# Designing a minibinder against MAV_1800

The target is the UPF0310 protein MAV_1800.

Target sequence: MTNWINTVSRDHVEAGVRGRFTQANHGKPHMLRKMARGDWIVFYSPKTVYPDGEPLQAFTAIGQVADDEPYRAEMTPDFQPWRRKVDFLDCTQTPIRPLIDQLDFIEDKARWGYKFRFGVFKIDDHDLEVIRSAMTDS

Starting binder sequence: EDWIEEYLEELFDYLVNELGFDSEELKEEFEYFAKLLREILKENNVDSEEELKEYVKDSLMNFKDHIIEDLRQ

Computed backbone of the complex, before any changes:
């Protein structure tokens, strides 16, 4: 079981939550193919709206991969992105800044946002638990 | 792998020569970014040349936008 961060604006995360899916890398399948059923995905949103929304810098959703392979969707005749099905947890939007000091994947606190430039990447179980606890603590 | 260094050099040269960024400050940012890129590629076990090129190109575009947005301020 692998844990993933997927960097996606809040508006696209909300669309995925409604549709129970995720996309990655502008609709490409390569990273989605690496995900297995039961893998955790945490969604980080630097902005509220792609591409020119307000800064947000928060974790906005969390769920588990609910299928065995990517599938194509047709959003428009010219755009047919690849997706995975996701079972989303009930959660609370959680700013990243209070968590920065606790996260192993952030090695340099002054450059905490750099790794999100890669879009999708793996995190260890410690980081998942820090984020999941913060998002689901009620 | 050699093409990753070529992409980084091309972006570095563009930012310095065309956009006028300070080369010493920019070098520090690029070294850290390259370190992270290498670690992610190692952890993700990217074996396909196509997958590797897509990761690197997307990452470099996002990094370029970061540099332009943050270091101009």
């Amino acid at each position: 079981m692998t844990n993933w961060i997927n960097t996606v604006s809040r508006d696209h995360v909300e669309a995925g939550v409604r549709g129970r899916f995720t996309q990655a890398n502008h609709g490409k399948p390569h990273m989605l193919r690496k995900m297995a059923r039961g893998d955790w995905i945490v969604f980080y949103s630097p902005k509220t709206v792609y591409p020119d929304g307000e800064p947000l810098q928060a974790f906005t959703a969390i769920g588990q991969v609910a299928d065995d392979e990517p599938y194509r969707a047709e959003m428009t005749p010219d755009f047919q992105p690849w997706r995975r099905k996701v079972d989303f947890l009930d959660c609370t939007q959680t700013p990243i800044r209070p968590l920065i000091d606790q996260l192993d994947f952030i090695e340099d606190k002054a450059r905490w946002g750099y790794k999100f430039r890669f879009g999708v990447f793996k995190i260890d179980d410690h980081d998942l638990e820090v984020i999941r606890s913060a998002m689901t603590d009620s | 792998e050699d093409w990753i260094e070529e992409y980084l050099e091309e972006l570095f040269d563009y930012l310095v020569n065309e956009l006028g960024f300070d080369s010493e400050e920019l070098k520090e940012e690029f070294e850290y970014f390259a370190k992270l890129l290498r670690e992610i590629l190692k952890e993700n076990n990217v074996d396909s040349e196509e997958e590797l090129k897509e990761y690197v190109k997307d990452s470099l575009m996002n990094f370029k936008d970061h540099i332009i947005e943050d270091l101009r301020q």

Every structure and outcome here is a computed prediction, untested by experiment.

## The binder's second and third helices

The first variant changes the binder's L to F at positions 36 and 37 in helix 2, and F to Y at position 63 in helix 3. The starting design has no reliable placement on the target, so their contacts are unknown. After these substitutions, the binder is predicted to hold the target more loosely. Its placement stays uncertain, leaving no contacts to explain why.

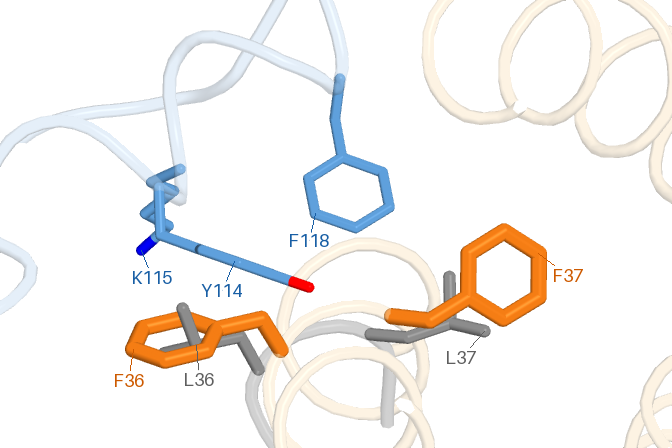
L to F at positions 36 and 37 with target Y114, K115 and F118, showing old side chains in gray, new ones in orange and target residues in blue. The close-ups each come from a single predicted structure, whose polar contacts are dashed; the discussion ignores those that don't recur across predictions.

The starting design remains the incumbent, the best so far, and next receives L to W at position 37 and E to H at position 50. Neither old residue has known contacts. What the pair produces is weaker predicted binding, again without a trustworthy structure to interpret.

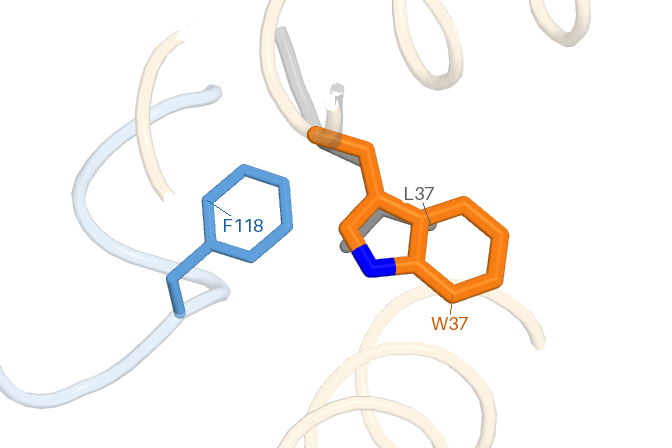
L to W at position 37, with target F118.

Next come Y to F at position 32, E to R at position 43 and E to D at position 51, also without known contacts. According to the prediction, they make the binder worse at holding the target. The model still cannot place it, and the starting design stays.

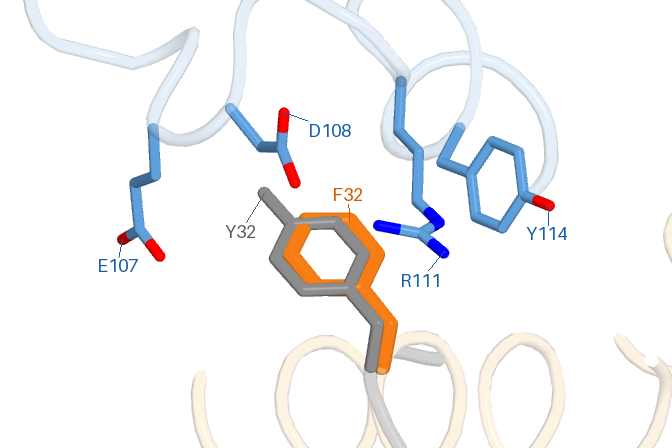
Y to F at position 32, with target E107, D108, R111 and Y114.

## The end of helix 2 and its neighbors

This variant takes N to L at position 44, at the end of helix 2, and N to E at position 45 in the following loop. What the asparagines touch is unknown. After these substitutions, the modelled binder holds on more tightly and becomes the incumbent. It now has a defined position: L44 nestles against the target's W4, M31 and K122, and its backbone hydrogen-bonds to K34, which E45 only grazes. A hydrophobic anchor is the likely gain, though the substitutions are not tested separately.

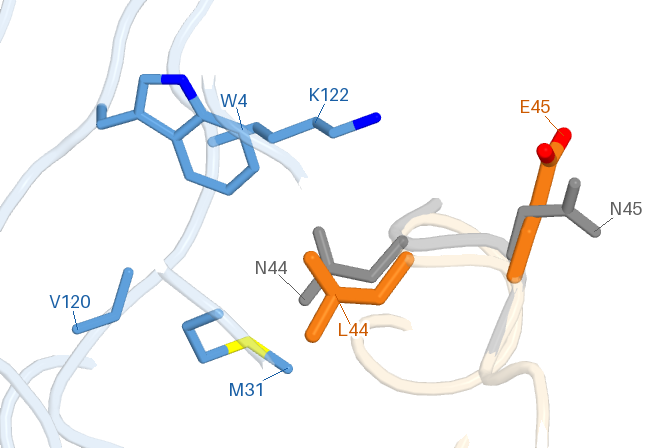
N to L at position 44 and N to E at position 45, with target W4, M31, V120 and K122.

Now come L to Q at position 19, E to F at position 51 and H to Y at position 66. L19, in helix 1, has no lasting target contact. In helix 3, E51 lies against the target's H30 and M31 and forms a salt bridge with K34, while H66 rests on Y114 and R117, hydrogen-bonding to the latter.

What the trio produces is tighter predicted binding, and all are kept. F51 spreads across the target's N25, K28, H30 and M31, Y66 covers G113, Y114 and R117, and Q19 stays clear. The binder's F33 also gains contact with target Y114 and R117. The added aromatic surface plausibly outweighs the lost polar bonds, including those from binder E54 to H30 and D70 to R117.

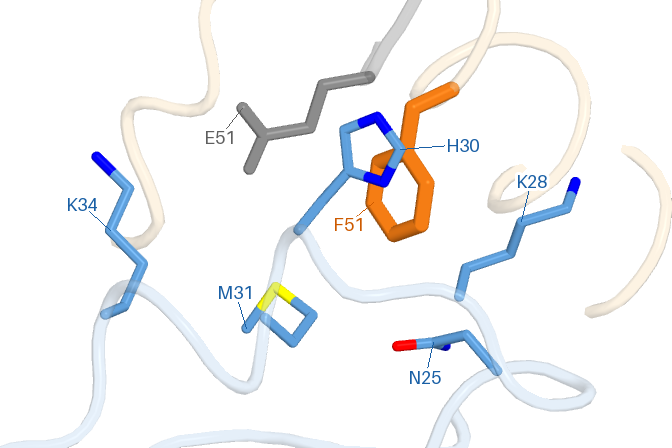
E to F at position 51, with target N25, K28, H30, M31 and K34.

The next substitutions are F to Y at position 12, which makes no regular target contact, and E to D at position 43, which has a backbone hydrogen bond to target K122. According to the prediction, they make the binder better at holding the target, and both carry forward. D43 keeps the bond and Y12 stays off the interface, so the contacts do not explain the gain.

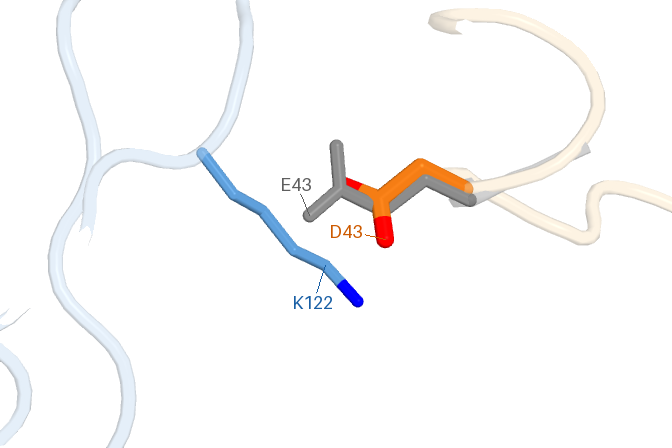
E to D at position 43, with target K122.

Then come I to N at position 40, Y to F at position 55 and L to M at position 71. I40 touches the target's K115, F118 and F121. Y55 leans on F118 and hydrogen-bonds to the V120 backbone, while L71 has no persistent contact.

After these substitutions, the binder is expected to hold on more tightly, giving a new incumbent. Yet N40 and F55 retain only F118, M71 adds no contact, and the binder's E29 and L36 no longer nestle against target Y114. Nothing in this thinner interface accounts for the improvement.

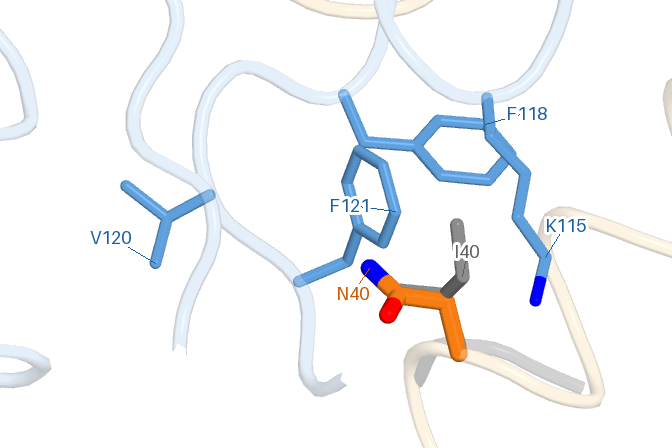
I to N at position 40, with target K115, F118, V120 and F121.

## Helix 2 along the target's E107 to F118

The next variant has Y to H at position 32 and E to V at position 45. Y32 lies across the target's D108, R111 and Y114, and E45 has a backbone hydrogen bond to K34. What this produces is much weaker predicted binding, so the incumbent stands. V45 preserves its bond, but H32 reaches only R111, with which it forms a hydrogen bond. The smaller, more polar ring probably covers this patch poorly, although valine may share the blame.

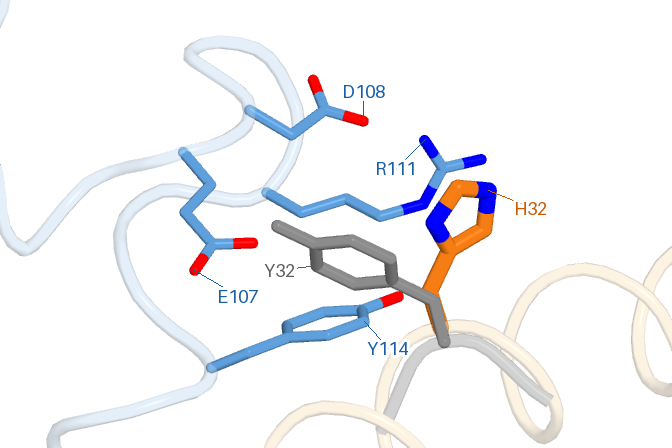
Y to H at position 32, with target E107, D108, R111 and Y114.

K to R at position 35 comes with D to Y at position 70. K35 forms a salt bridge with target E107, and D70 now has no consistent partner. According to the prediction, the pair makes the binder better at holding the target, and it is kept. R35 maintains the bridge, Y70 hydrogen-bonds to target Q57, and the binder's Y32 gains a hydrogen bond to E107. Either arginine's broad charged group or tyrosine's longer reach could be helping.

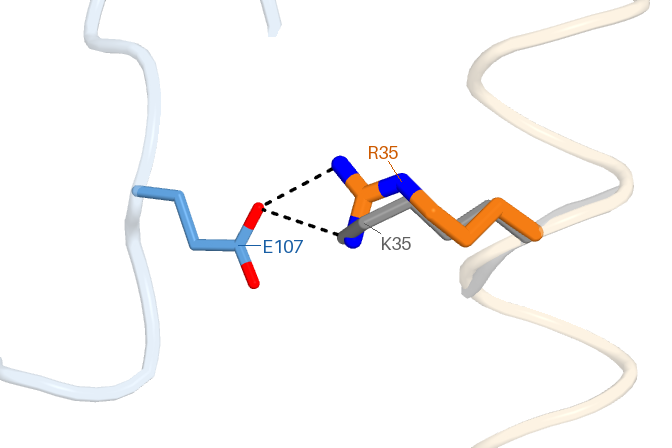
K to R at position 35, with target E107.

Next are Y to F at position 32 and L to E at position 36. Y32 bonds to the target's E107 and covers D108, R111 and Y114, while L36 sits against F118. After these substitutions, the modelled binder holds on far more loosely and loses its defined position, so both are dropped. Burying a carboxylate against an aromatic ring is costly, which makes E36 the likelier cause.

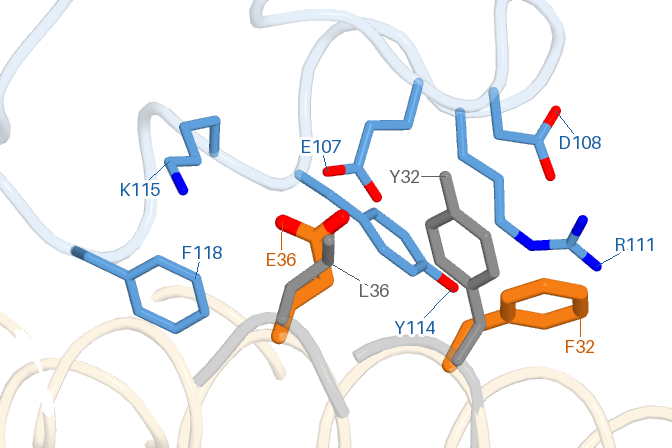
Y to F at position 32 and L to E at position 36, with target E107, D108, R111, Y114, K115 and F118.

Another variant combines L to I at position 36, L to G at position 44 and F to M at position 55. L36 and F55 both touch target F118, and L44 meets W4, M31 and K122. What the combination produces is much weaker predicted binding, with no dependable placement, and it is discarded. Glycine removes the apparent anchor and tends to destabilize helices, but reshaping the contacts around F118 may also hurt.

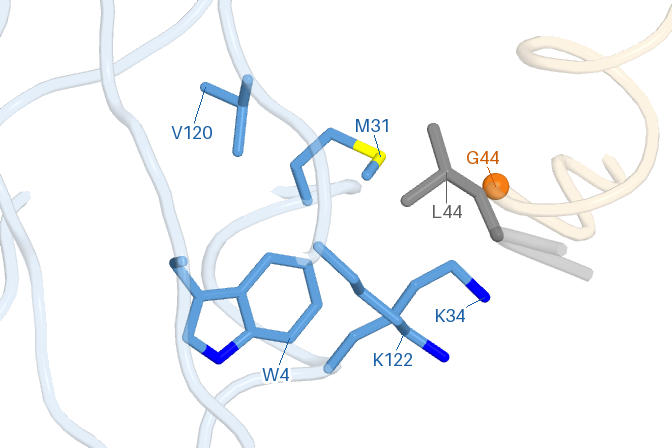
L to G at position 44, with target W4, M31, K34, V120 and K122.

Y to F at position 32 returns, alongside E to K at position 45 and S to T at position 48. Y32 has the contacts just described, E45 bonds through its backbone to target K34, and S48 brushes H30. According to the prediction, the binder is about as good at holding the target, and the incumbent stays. F32 loses the bond to target E107 but still covers D108, R111 and Y114, while K45 and T48 behave like their predecessors. The ring seems to matter more than its hydroxyl, strengthening the case against E36.

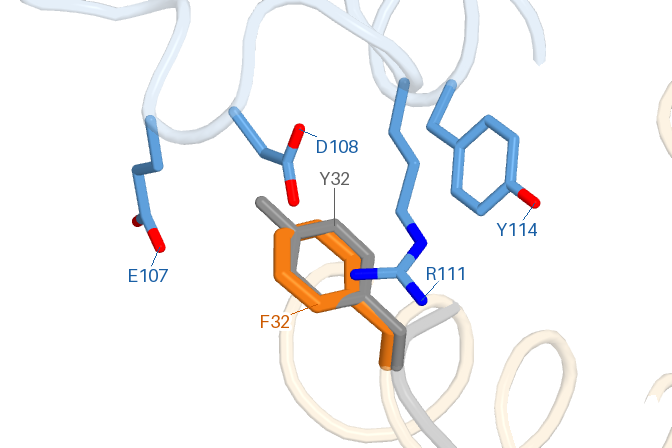
Y to F at position 32, with target E107, D108, R111 and Y114.

## Charged residues and the aromatic side chains

Here the substitutions are E to K at position 39 and F to Y at position 51. E39 sits near the target's like-charged E107, and F51 covers N25, K28, H30 and M31. After the change, the binder is predicted to hold on more loosely, so neither is kept. K39 removes the repulsion but finds no partner. Y51 hydrogen-bonds to target N25 and loses K28, while binder L44 slips off K122 and Y32 loses its bond to E107. The added hydroxyl may shift how the binder sits.

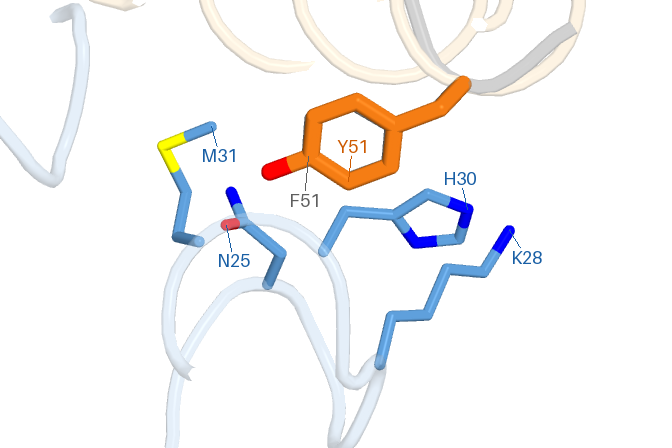
F to Y at position 51, with target N25, K28, H30 and M31.

E to Q at position 29 now joins Y to F at position 32 and L to E at position 36. E29 forms a salt bridge with target R111 and a hydrogen bond with Y114. Y32 spans the patch from E107 to Y114, and L36 touches F118. What the trio produces is much weaker predicted binding and an uncertain placement, leaving the incumbent unchanged. Both variants carrying E36 collapse this way, suggesting that this position needs to stay nonpolar.

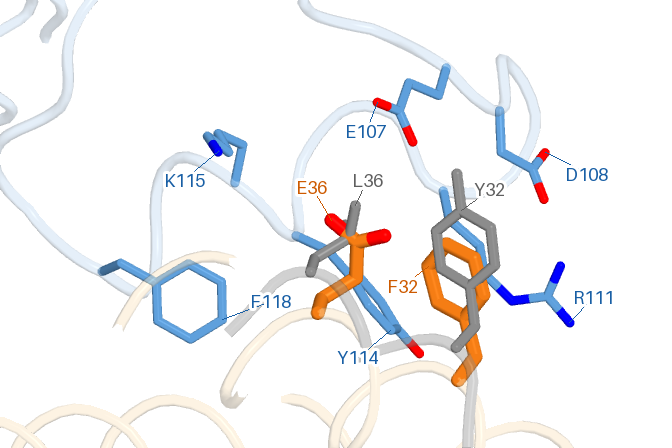
Y to F at position 32 and L to E at position 36, with target E107, D108, R111, Y114, K115 and F118.

E to R at position 29 is paired with Y to F at position 66. E29 engages the target's R111 and Y114, and Y66 rests on G113, Y114 and R117. According to the prediction, the pair makes the binder worse at holding the target, and it is set aside. F66 keeps the same neighbors. R29 still bonds to Y114 but puts a positive charge beside R111, the likelier problem, even though binder E28 picks up a salt bridge there.

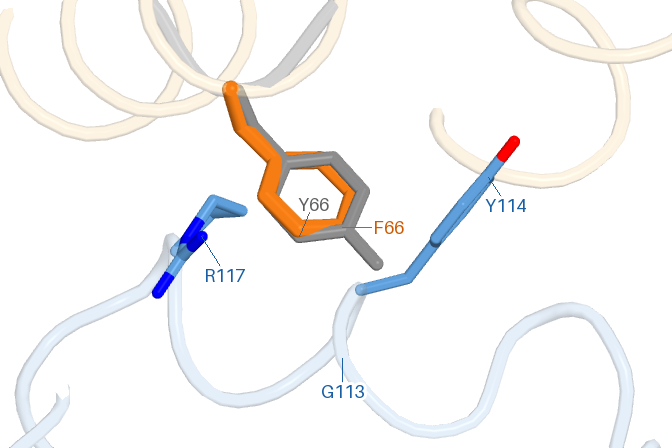
Y to F at position 66, with target G113, Y114 and R117.

Next come E to L at position 28, which only skims target R111, and E to Q at position 69, which forms a salt bridge with K47. After these substitutions, the modelled binder holds on about as tightly as the incumbent, which stays. L28 has no lasting contact and Q69 merely grazes K47. That bridge appears to contribute little, perhaps because water competes for it.

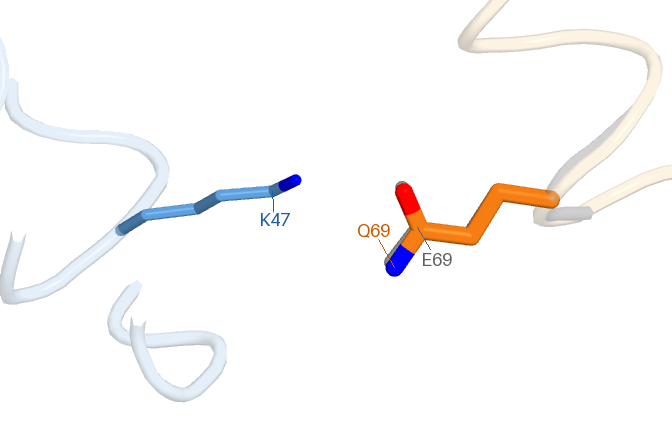
E to Q at position 69, with target K47.

F to Y at position 63 is tried with E to V at position 69. F63 lies against the target's Y114 and R117, and E69 pairs with K47. What this produces is essentially unaltered predicted binding, so neither is adopted. Y63 keeps its neighbors and adds a hydrogen bond to Y114, while V69 loses contact. The effects could cancel, but the previous variant suggests both are small.

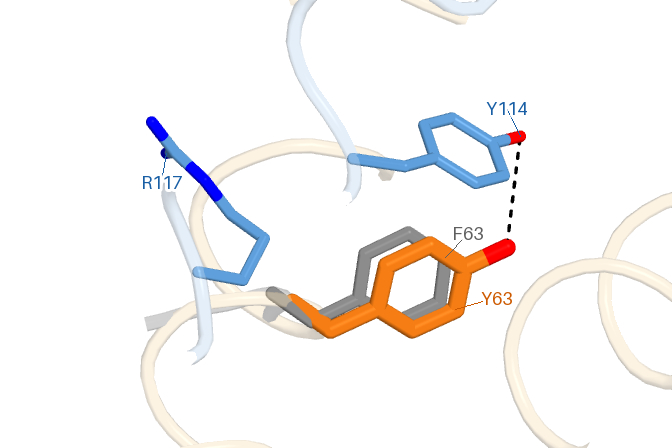
F to Y at position 63, with target Y114 and R117.

N to V at position 40 accompanies another try of F to Y at position 51. N40 touches target F118, and F51 covers N25, K28, H30 and M31. According to the prediction, these make the binder worse at holding the target. V40 adds contact with target K115, while Y51 again gains a bond to N25 and loses K28. Both variants with Y51 fare worse, hinting that this site prefers a plain ring, though neither isolates it.

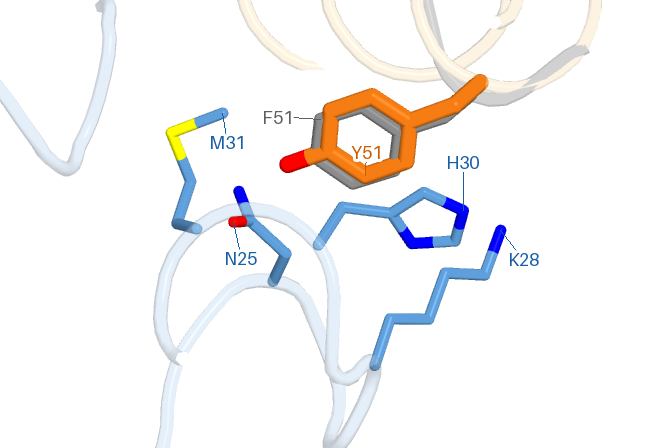
F to Y at position 51, with target N25, K28, H30 and M31.

## What this target wants

The best design is the incumbent that gained R35 and Y70. It is predicted to bind far better than the start, with a confidently modelled interface.

Final binder sequence: EDWIEEYLEELYDYLVNEQGFDSEELKEEFEYFARLLRENLKDLEVDSEEFLKEFVKDSLMNFKDYIIEYMRQ

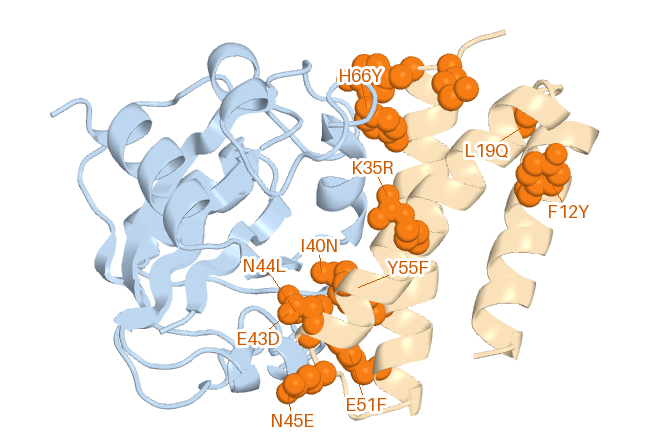
The final complex, with the target in pale blue, the binder in pale orange and side chains that differ from the start as orange spheres.

The predictions favor a largely nonpolar surface around the target's F118, supplied by binder F33, L36, L37 and F55, with N40 and S59 alongside. They favor leucine at binder position 44 against target W4, M31 and K122, and phenylalanine at position 51 over H30 and M31. Aromatic rings at binder positions 32, 63 and 66 surround target Y114, with tyrosine or phenylalanine tolerated at 32 and 63.

Around this core, the predictions favor an acid at binder position 29 facing target R111, a base at 35 facing E107, and tyrosine at 70 reaching Q57. Binder positions 43 and 45 bond through their backbones, and the salt bridge from 69 looks dispensable.

Because the substitutions come in groups, the warnings are inferences. The predictions chiefly argue against an acid at position 36, glycine at 44 and histidine at 32, and also against arginine at 29 and tyrosine at 51.